Interviewer: The target is the Inhibitor I9 domain-containing protein from Wallemia mellicola: MNAEQHERYIVVFKDSASDAEIKNYAQEVESGGGKIVHHYNPDGIMKSFAGHIPQNVYTSLSAQSGQSPIDFIEKDKEMKIQ

The starting nanobody, numbered sequentially, is: QVQLQESGGGLVQAGGSLRLSCAASGTIFRIYIAGWYRQAPGKEREFVATITSGGRTKYADSVKGRFTISRDNAKNTVYLQMNSLKPEDTAVYYCAVLVFPDDYDGPAEDYWGQGTQVTVSS

Predicted structure:
Amino acid sequence: MNAEQHERYIVVFKDSASDAEIKNYAQEVESGGGKIVHHYNPDGIMKSFAGHIPQNVYTSLSAQSGQSPIDFIEKDKEMKIQ
Amino acid sequence: QVQLQESGGGLVQAGGSLRLSCAASGTIFRIYIAGWYRQAPGKEREFVATITSGGRTKYADSVKGRFTISRDNAKNTVYLQMNSLKPEDTAVYYCAVLVFPDDYDGPAEDYWGQGTQVTVSS
């Protein structure tokens, strides 16, 4: 799989989401052919990860967000600040 | 390296307002997520607010409706407007950012400020 062909997203989780749940969702992305570029950091500023997510995986995650630990999914847009 | 400088803290009476600022500087970087956290003495650090590069915001229930996070991407600065302050808002407030390096293939990194004291008297 060429990960550069998939759109890049940030997946943000509800405060109630456990570390294990977040890591399981990141694994689902990888299993579906995606690539995590920002791994979940339990000591970080937000319960989130970012990666290149295949469209079918994105659709599956988006359909679940109301009944899952996912709060929202946002499309990441490259912006270089100089 | 990214450097964060918080300002705007101080002593204020209950019901008052403060505006915290967090200026980010350094080499080439892009702020992906920015946020504010706070820590009262003897307590764990707690989430206050975050804002994404797309402008989506998230707040702790205890501050919702009273605090507003915003960002000025041109100045690489993040703000926290704190209204209707209560004594229980007393804490050291920390700015934090998640940045992507210039190399899009590199891992994102978290940076934390040194904190600014907010004291709300009754």
């Amino acid at each position: 799989m060429n990960a550069e062909q998939h759109e890049r997203y940030i997946v943000v989780f509800k405060d109630s989401a456990s570390d294990a749940e977040i890591k399981n969702y990141a694994q689902e992305v990888e299993s579906g052919g995606g690539k995590i570029v920002h791994h979940y950091n339990p000591d970080g500023i937000m319960k989130s990860f970012a990666g290149h997510i295949p469209q079918n995986v994105y659709t599956s995650l988006s359909a679940q967000s109301g009944q899952s630990p996912i709060d929202f999914i946002e499309k990441d847009k490259e912006m270089k600040i100089q | 390296q990214v450097q964060l400088q918080e300002s705007g803290g101080g002593l204020v009476q209950a019901g008052g307002s403060l505006r915290l600022s967090c200026a980010a500087s350094g080499t080439i970087f892009r702020i992906y997520i920015a946020g504010w956290y706070r820590q009262a003495p003897g307590k764990e650090r707690e989430f206050v607010a975050t804002i994404t590069s797309g402008g989506r915001t998230k707040y702790a229930d205890s501050v919702k409706g009273r605090f507003t996070i915003s960002r000025d991407n041109a100045k690489n600065t993040v703000y926290l407007q704190m209204n209707s302050l209560k004594p229980e808002d007393t804490a050291v407030y920390y700015c934090a950012v998640l940045v992507f390096p210039d190399d899009y293939d590199g891992p994102a990194e978290d940076y934390w400020g040194q904190g600014t004291q907010v004291t709300v008297s009754s």

Designer: Every structure and binding outcome here is computed rather than measured.

Interviewer: With asparagine in place of the binder's Gly54 and isoleucine in place of Val97, is it predicted to hold more firmly?

Designer: No, about as firmly, so the start remains our reference. Asn54 in CDR2 reaches target Glu74, Lys77 and the Lys75 backbone without evident benefit. Position 97 still only grazes target Ile45.

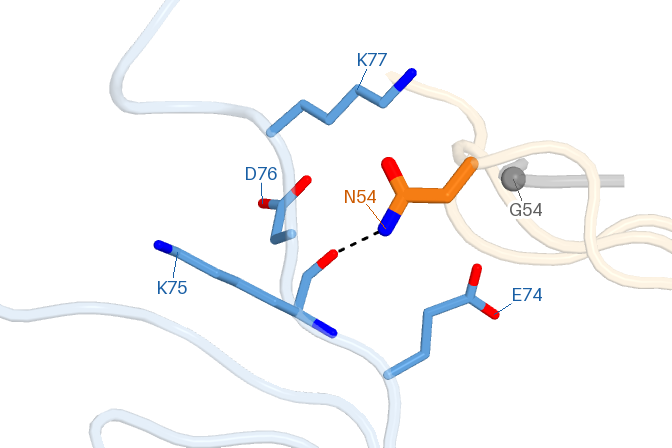
Asparagine (orange) in place of Gly54 (gray), with target Glu74 to Lys77 (blue). Only one of the repeated predictions is pictured each time, with dashes for its possible hydrogen bonds; only those that persist from model to model count as bonds in the text.

Interviewer: Good or bad for predicted binding: histidine in place of Tyr32 and leucine in place of Ile33?

Designer: Neither. Both CDR1 positions keep their packing, including against target Ile10, and His32 adds a hydrogen bond to target Asp76.

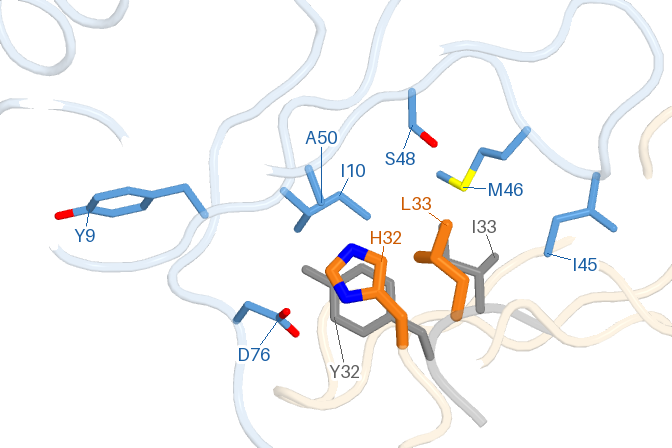
Histidine and leucine at 32 and 33, with target Ile10, Ile45, Met46 and Asp76.

Interviewer: Is the modelled effect of methionine in place of Arg30 and lysine in place of Gly54 positive, negative or null?

Designer: Null. Met30 gives up arginine's contacts, including a salt bridge to target Asp76, but escaping target Arg8's like charge may compensate. Lys54 rests against target Glu74.

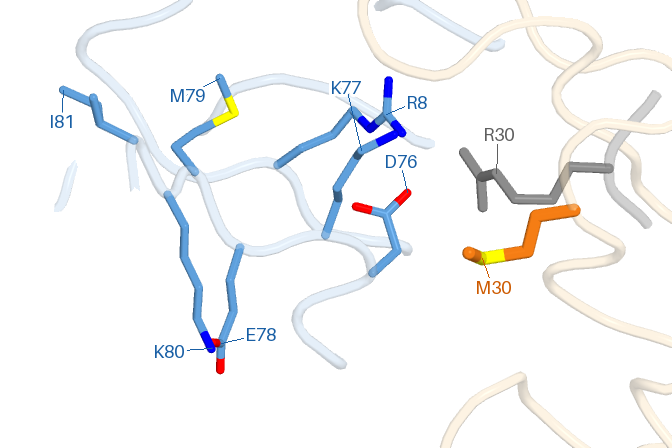
Methionine in place of Arg30, with target Arg8 and Asp76.

Interviewer: Is glutamine in place of Arg56, with isoleucine in place of Val97, beneficial, detrimental or neutral?

Designer: Neutral, as modelled. Gln56 lies against target Phe72 as arginine does, suggesting this contact needs no positive charge. Ile97 remains marginal.

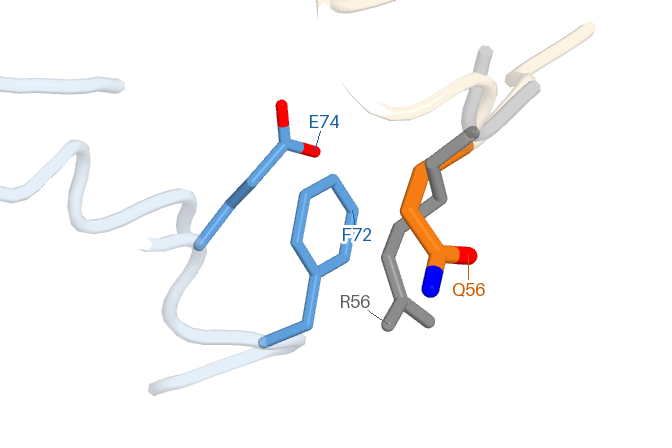
Glutamine in place of Arg56, with target Phe72 and Glu74.

Interviewer: What happens to binding with leucine in place of Ile28, methionines in place of Phe29 and Arg30, and glutamate in place of Arg56?

Designer: Predicted strength decreases. The old residues touch the target's C-terminal stretch and Phe72, but this candidate cannot be placed reliably, so contacts cannot explain the decline.

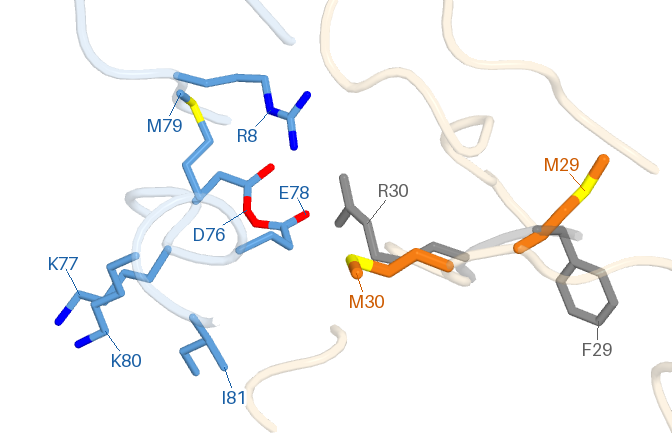
Methionines at 29 and 30, with target Asp76 to Ile81.

Interviewer: Does arginine in place of Gly54, with tyrosine in place of Phe100, hurt?

Designer: No, predicted binding is essentially unchanged. The binder shifts, Arg54 meets target Glu74, and Tyr100 only brushes target Arg8, where phenylalanine packs.

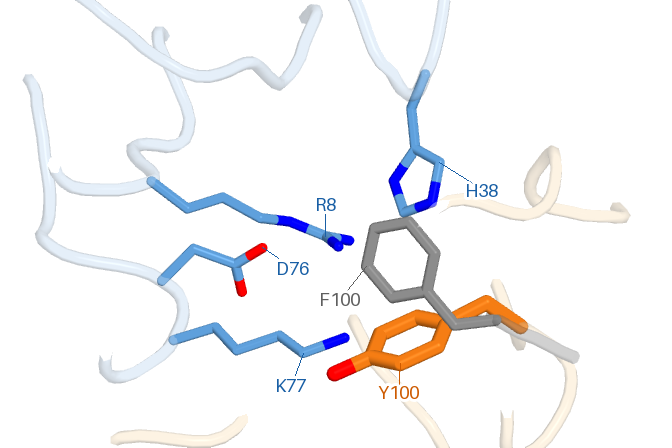
Tyrosine in place of Phe100, with target Arg8 and Lys77.

Interviewer: Would serine in place of Gly54 and histidine in place of Arg56 tighten the hold?

Designer: No, the expected hold is similar, and the start is still the reference. Ser54 hydrogen-bonds to target Glu74 while His56 leaves target Phe72, possibly an even trade.

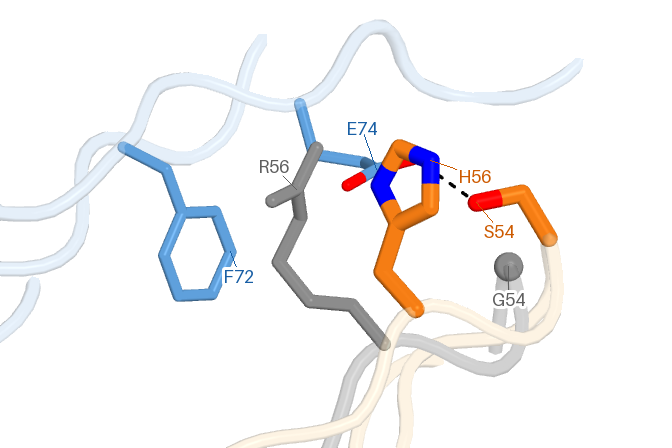
Serine and histidine at 54 and 56, with target Phe72 and Glu74.

Interviewer: Good or bad: isoleucine in place of Tyr32, aspartates in place of Ser53 and Pro107, and glutamate in place of Asp110?

Designer: Good for predicted binding, and this becomes the reference. Asp110 hydrogen-bonds to target Asn41, whereas the longer Glu110 lies against target Gly44 and Ile45, bonding to the latter's backbone. Ile32 keeps target Ile10, and the new aspartates make little contact. Binder Tyr104 also engages target Gln5 and His52. No single change can take the credit.

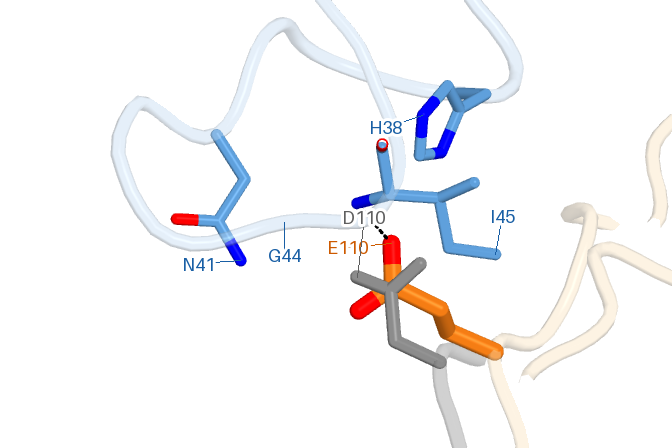
Glutamate in place of Asp110, with target Asn41, Gly44 and Ile45.

Interviewer: Is the effect of serine in place of Arg30 and leucine in place of Ile33 positive, negative or null?

Designer: Positive for computed affinity, and both carry forward. Ser30 hydrogen-bonds to target Asp76, replacing the salt bridge without putting positive charge beside target Arg8. Leu33 adds target Ile45 to its Ile10 and Met46 contacts, perhaps filling that hydrophobic patch better. Binder Glu110 also gains target His38.

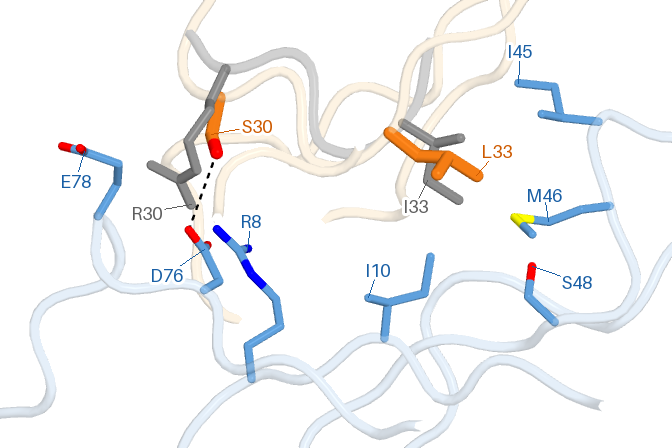
Serine and leucine at 30 and 33, with target Arg8, Ile45 and Asp76.

Interviewer: Beneficial, detrimental or neutral: glutamates in place of Pro101 and Asp105?

Designer: Detrimental in the prediction, so neither stays. Position 101 loses its backbone hydrogen bond to target Arg8, and 105 loses its backbone bond and salt bridge to target Lys35, probably loosening CDR3.

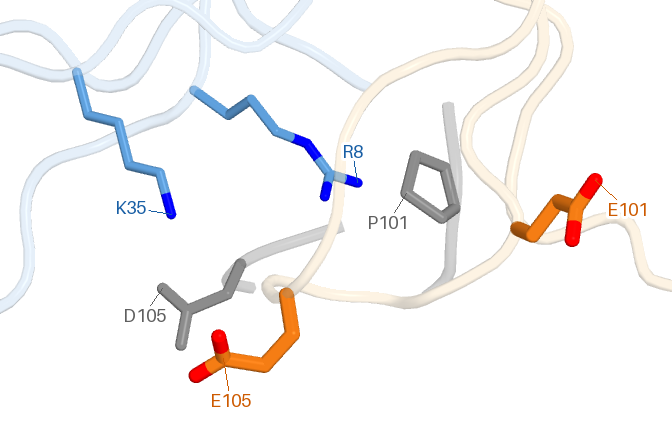
Glutamates at 101 and 105, with target Arg8 and Lys35.

Interviewer: What is the impact of asparagine in place of Gly54 and glutamate in place of Asp105?

Designer: Predicted binding strength decreases. Glu105 keeps both links to target Lys35. Asn54 touches target Glu74 and Lys77 but loses glycine's backbone bond to Glu74. That may matter, although the starting design tolerates asparagine, and neither change is isolated.

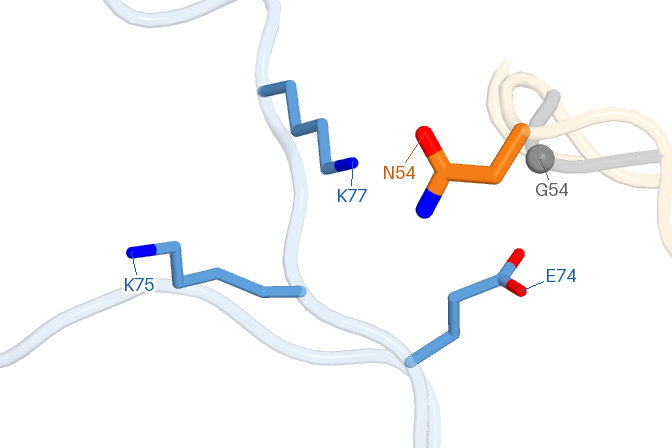
Asparagine in place of Gly54, with target Glu74 and Lys77.

Interviewer: Does it hurt to put serine in place of Thr50, lysine in place of Arg56, histidine in place of Phe100 and glycine in place of Asp103?

Designer: Yes, predicted binding suffers greatly. His100 hydrogen-bonds to target Arg8 but lacks phenylalanine's packing against target Ala50 and Asp76, and binder Ser30 and Pro101 lose hydrogen bonds. Ser50 and Lys56 contact target Met46 and Phe72 respectively, while Gly103 has no lasting partner, so the CDR3 changes seem likelier causes.

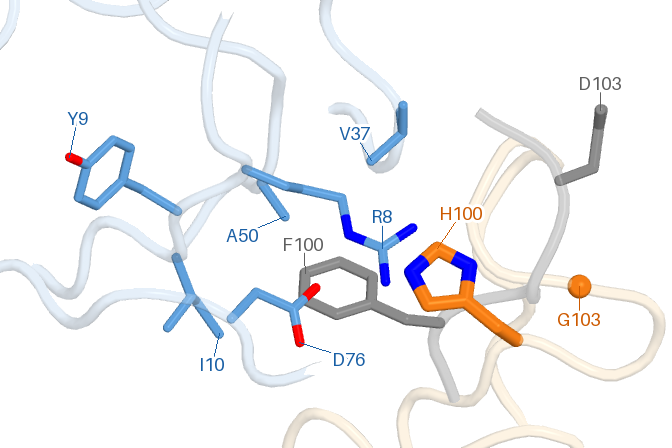
Histidine and glycine at 100 and 103, with target Arg8, Ala50 and Asp76.

Interviewer: Would arginine in place of Ser30 and glutamate in place of Tyr104 give a firmer hold?

Designer: No, a far weaker one is predicted. Glu104 forms a salt bridge with target Lys77 but surrenders tyrosine's contacts with target Gln5, His6, His52 and Ile81. Arg30 pairs with target Asp76 yet sits near the target's positive Arg8 and Lys77. The new bridges apparently cannot cover these costs.

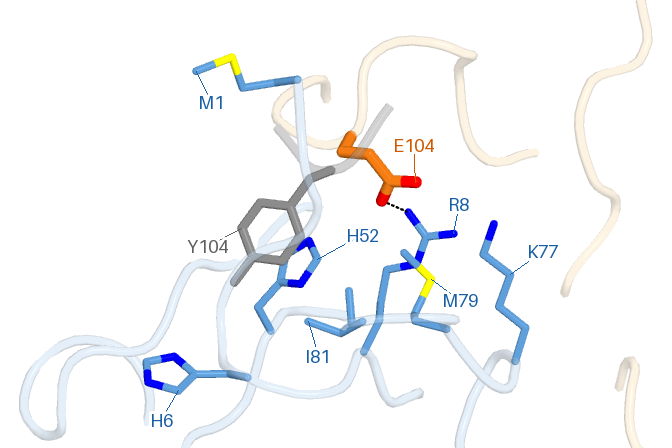
Glutamate in place of Tyr104, with target His6, His52, Lys77 and Ile81.

Interviewer: Good or bad: tyrosine in place of Asp53 and aspartate in place of Ala96?

Designer: Bad for modelled binding. Tyr53 trades a like-charge neighbour, target Glu78, for packing against target Lys77. The binder shifts, and its Asp96 and Tyr37 leave target Ile45 to bond with target Tyr40. A charge probably suits the hydrophobic Ile45 poorly.

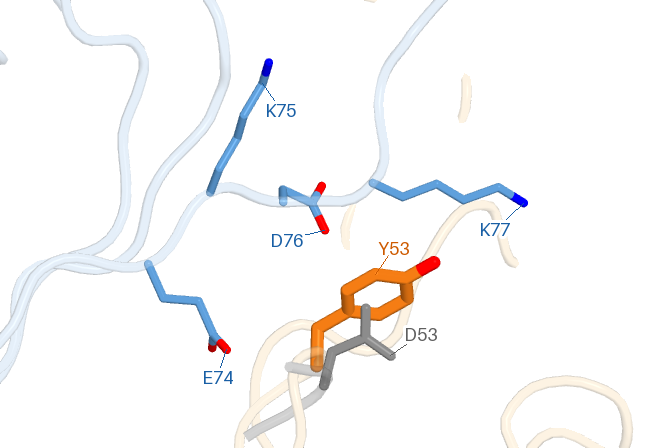
Tyrosine in place of Asp53, with target Glu74 to Lys77.

Interviewer: Positive, negative or null: tyrosine in place of Ile32, proline in place of Thr52, alanine in place of Leu98 and leucine in place of Phe100?

Designer: Strongly negative for predicted affinity. Pro52 lacks the hydroxyl that bonds to target Glu74, Ala98 scarcely reaches target His38, and Leu100 retains only target Arg8. Tyr32 picks up target His38 and Ala50, evidently without making up the difference.

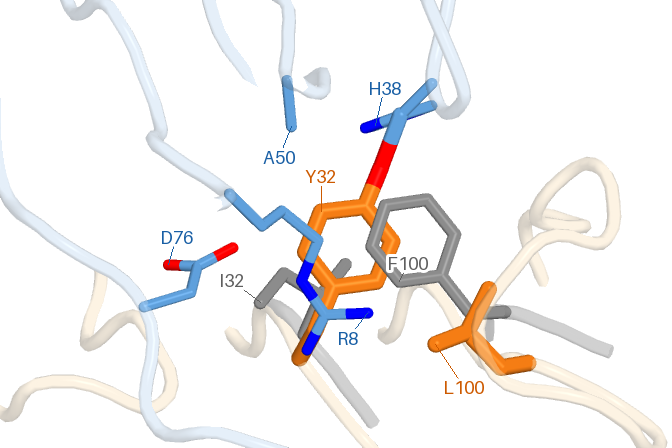
Tyrosine and leucine at 32 and 100, with target Arg8, His38 and Ala50, the old binder overlaid on the new pose.

Interviewer: Which label fits serine in place of Thr52 and glycine in place of Asp102?

Designer: Beneficial, by prediction, making this the reference. Ser52 keeps the hydrogen bond to target Glu74 and packing against target Phe72. Binder Asp53 gains a salt bridge to target Lys77, while binder Asp105 loses its bridge to target Lys35. Position 102 still only skims target Met79, so its contacts explain little.

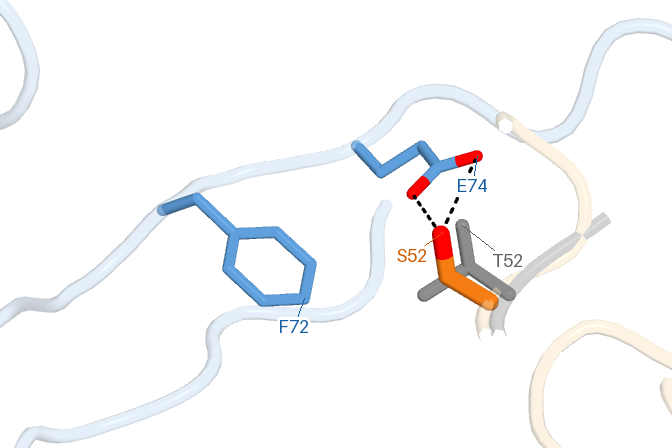
Serine in place of Thr52, with target Phe72 and Glu74.

Interviewer: How does binding respond to aspartate in place of Phe100 and glutamate in place of Asp105?

Designer: Predicted strength falls sharply. Asp100 and Glu105 form salt bridges with target Arg8 and Lys35 respectively, but the ring's packing disappears and Asp100 sits near negative target Asp76. Lost packing and repulsion plausibly outweigh both bridges.

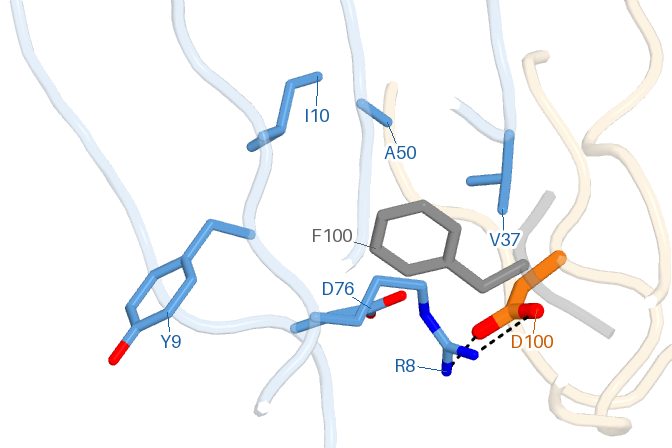
Aspartate in place of Phe100, with target Arg8, Ala50 and Asp76.

Interviewer: Which candidate is best overall?

Designer: The reference carrying Ser52 and Gly102, predicted to bind far better than the start: QVQLQESGGGLVQAGGSLRLSCAASGTIFSIILAGWYRQAPGKEREFVATISDGGRTKYADSVKGRFTISRDNAKNTVYLQMNSLKPEDTAVYYCAVLVFPGDYDGDAEEYWGQGTQVTVSS

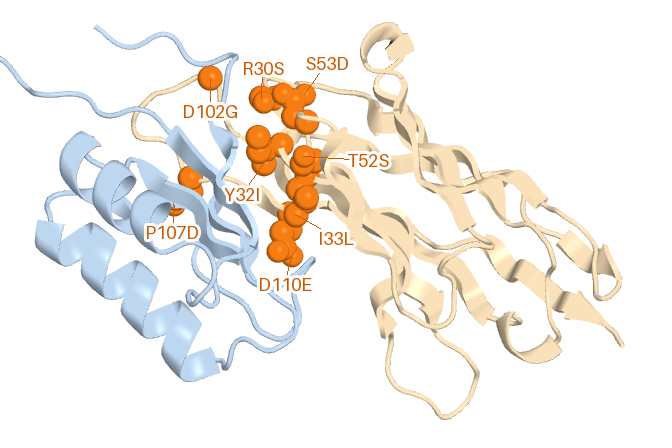
The final complex, target pale blue and binder pale orange, with side chains differing from the start as orange spheres.

Interviewer: What does this target want from a binder?

Designer: The predictions favor hydrophobic cover over target Ile10, Ile45 and Met46, supplied by binder Ile32, Leu33, Tyr37, Ala96 and Trp112. In CDR3, they favor aromatic rings at 100, beside target Arg8, and 104, beside target His52, plus Leu98 against target His38 and a glutamate at 110 reaching the target's Ile45 backbone. Small hydroxyl side chains at 30 and 52 suit target Asp76 and Glu74.

They disfavor acids at binder positions 96, 100 and 104, and every candidate with glutamate at 105 fares worse. Since the changes come in groups, these remain inferences, but trading aromatic packing for a salt bridge looks like a poor bargain here.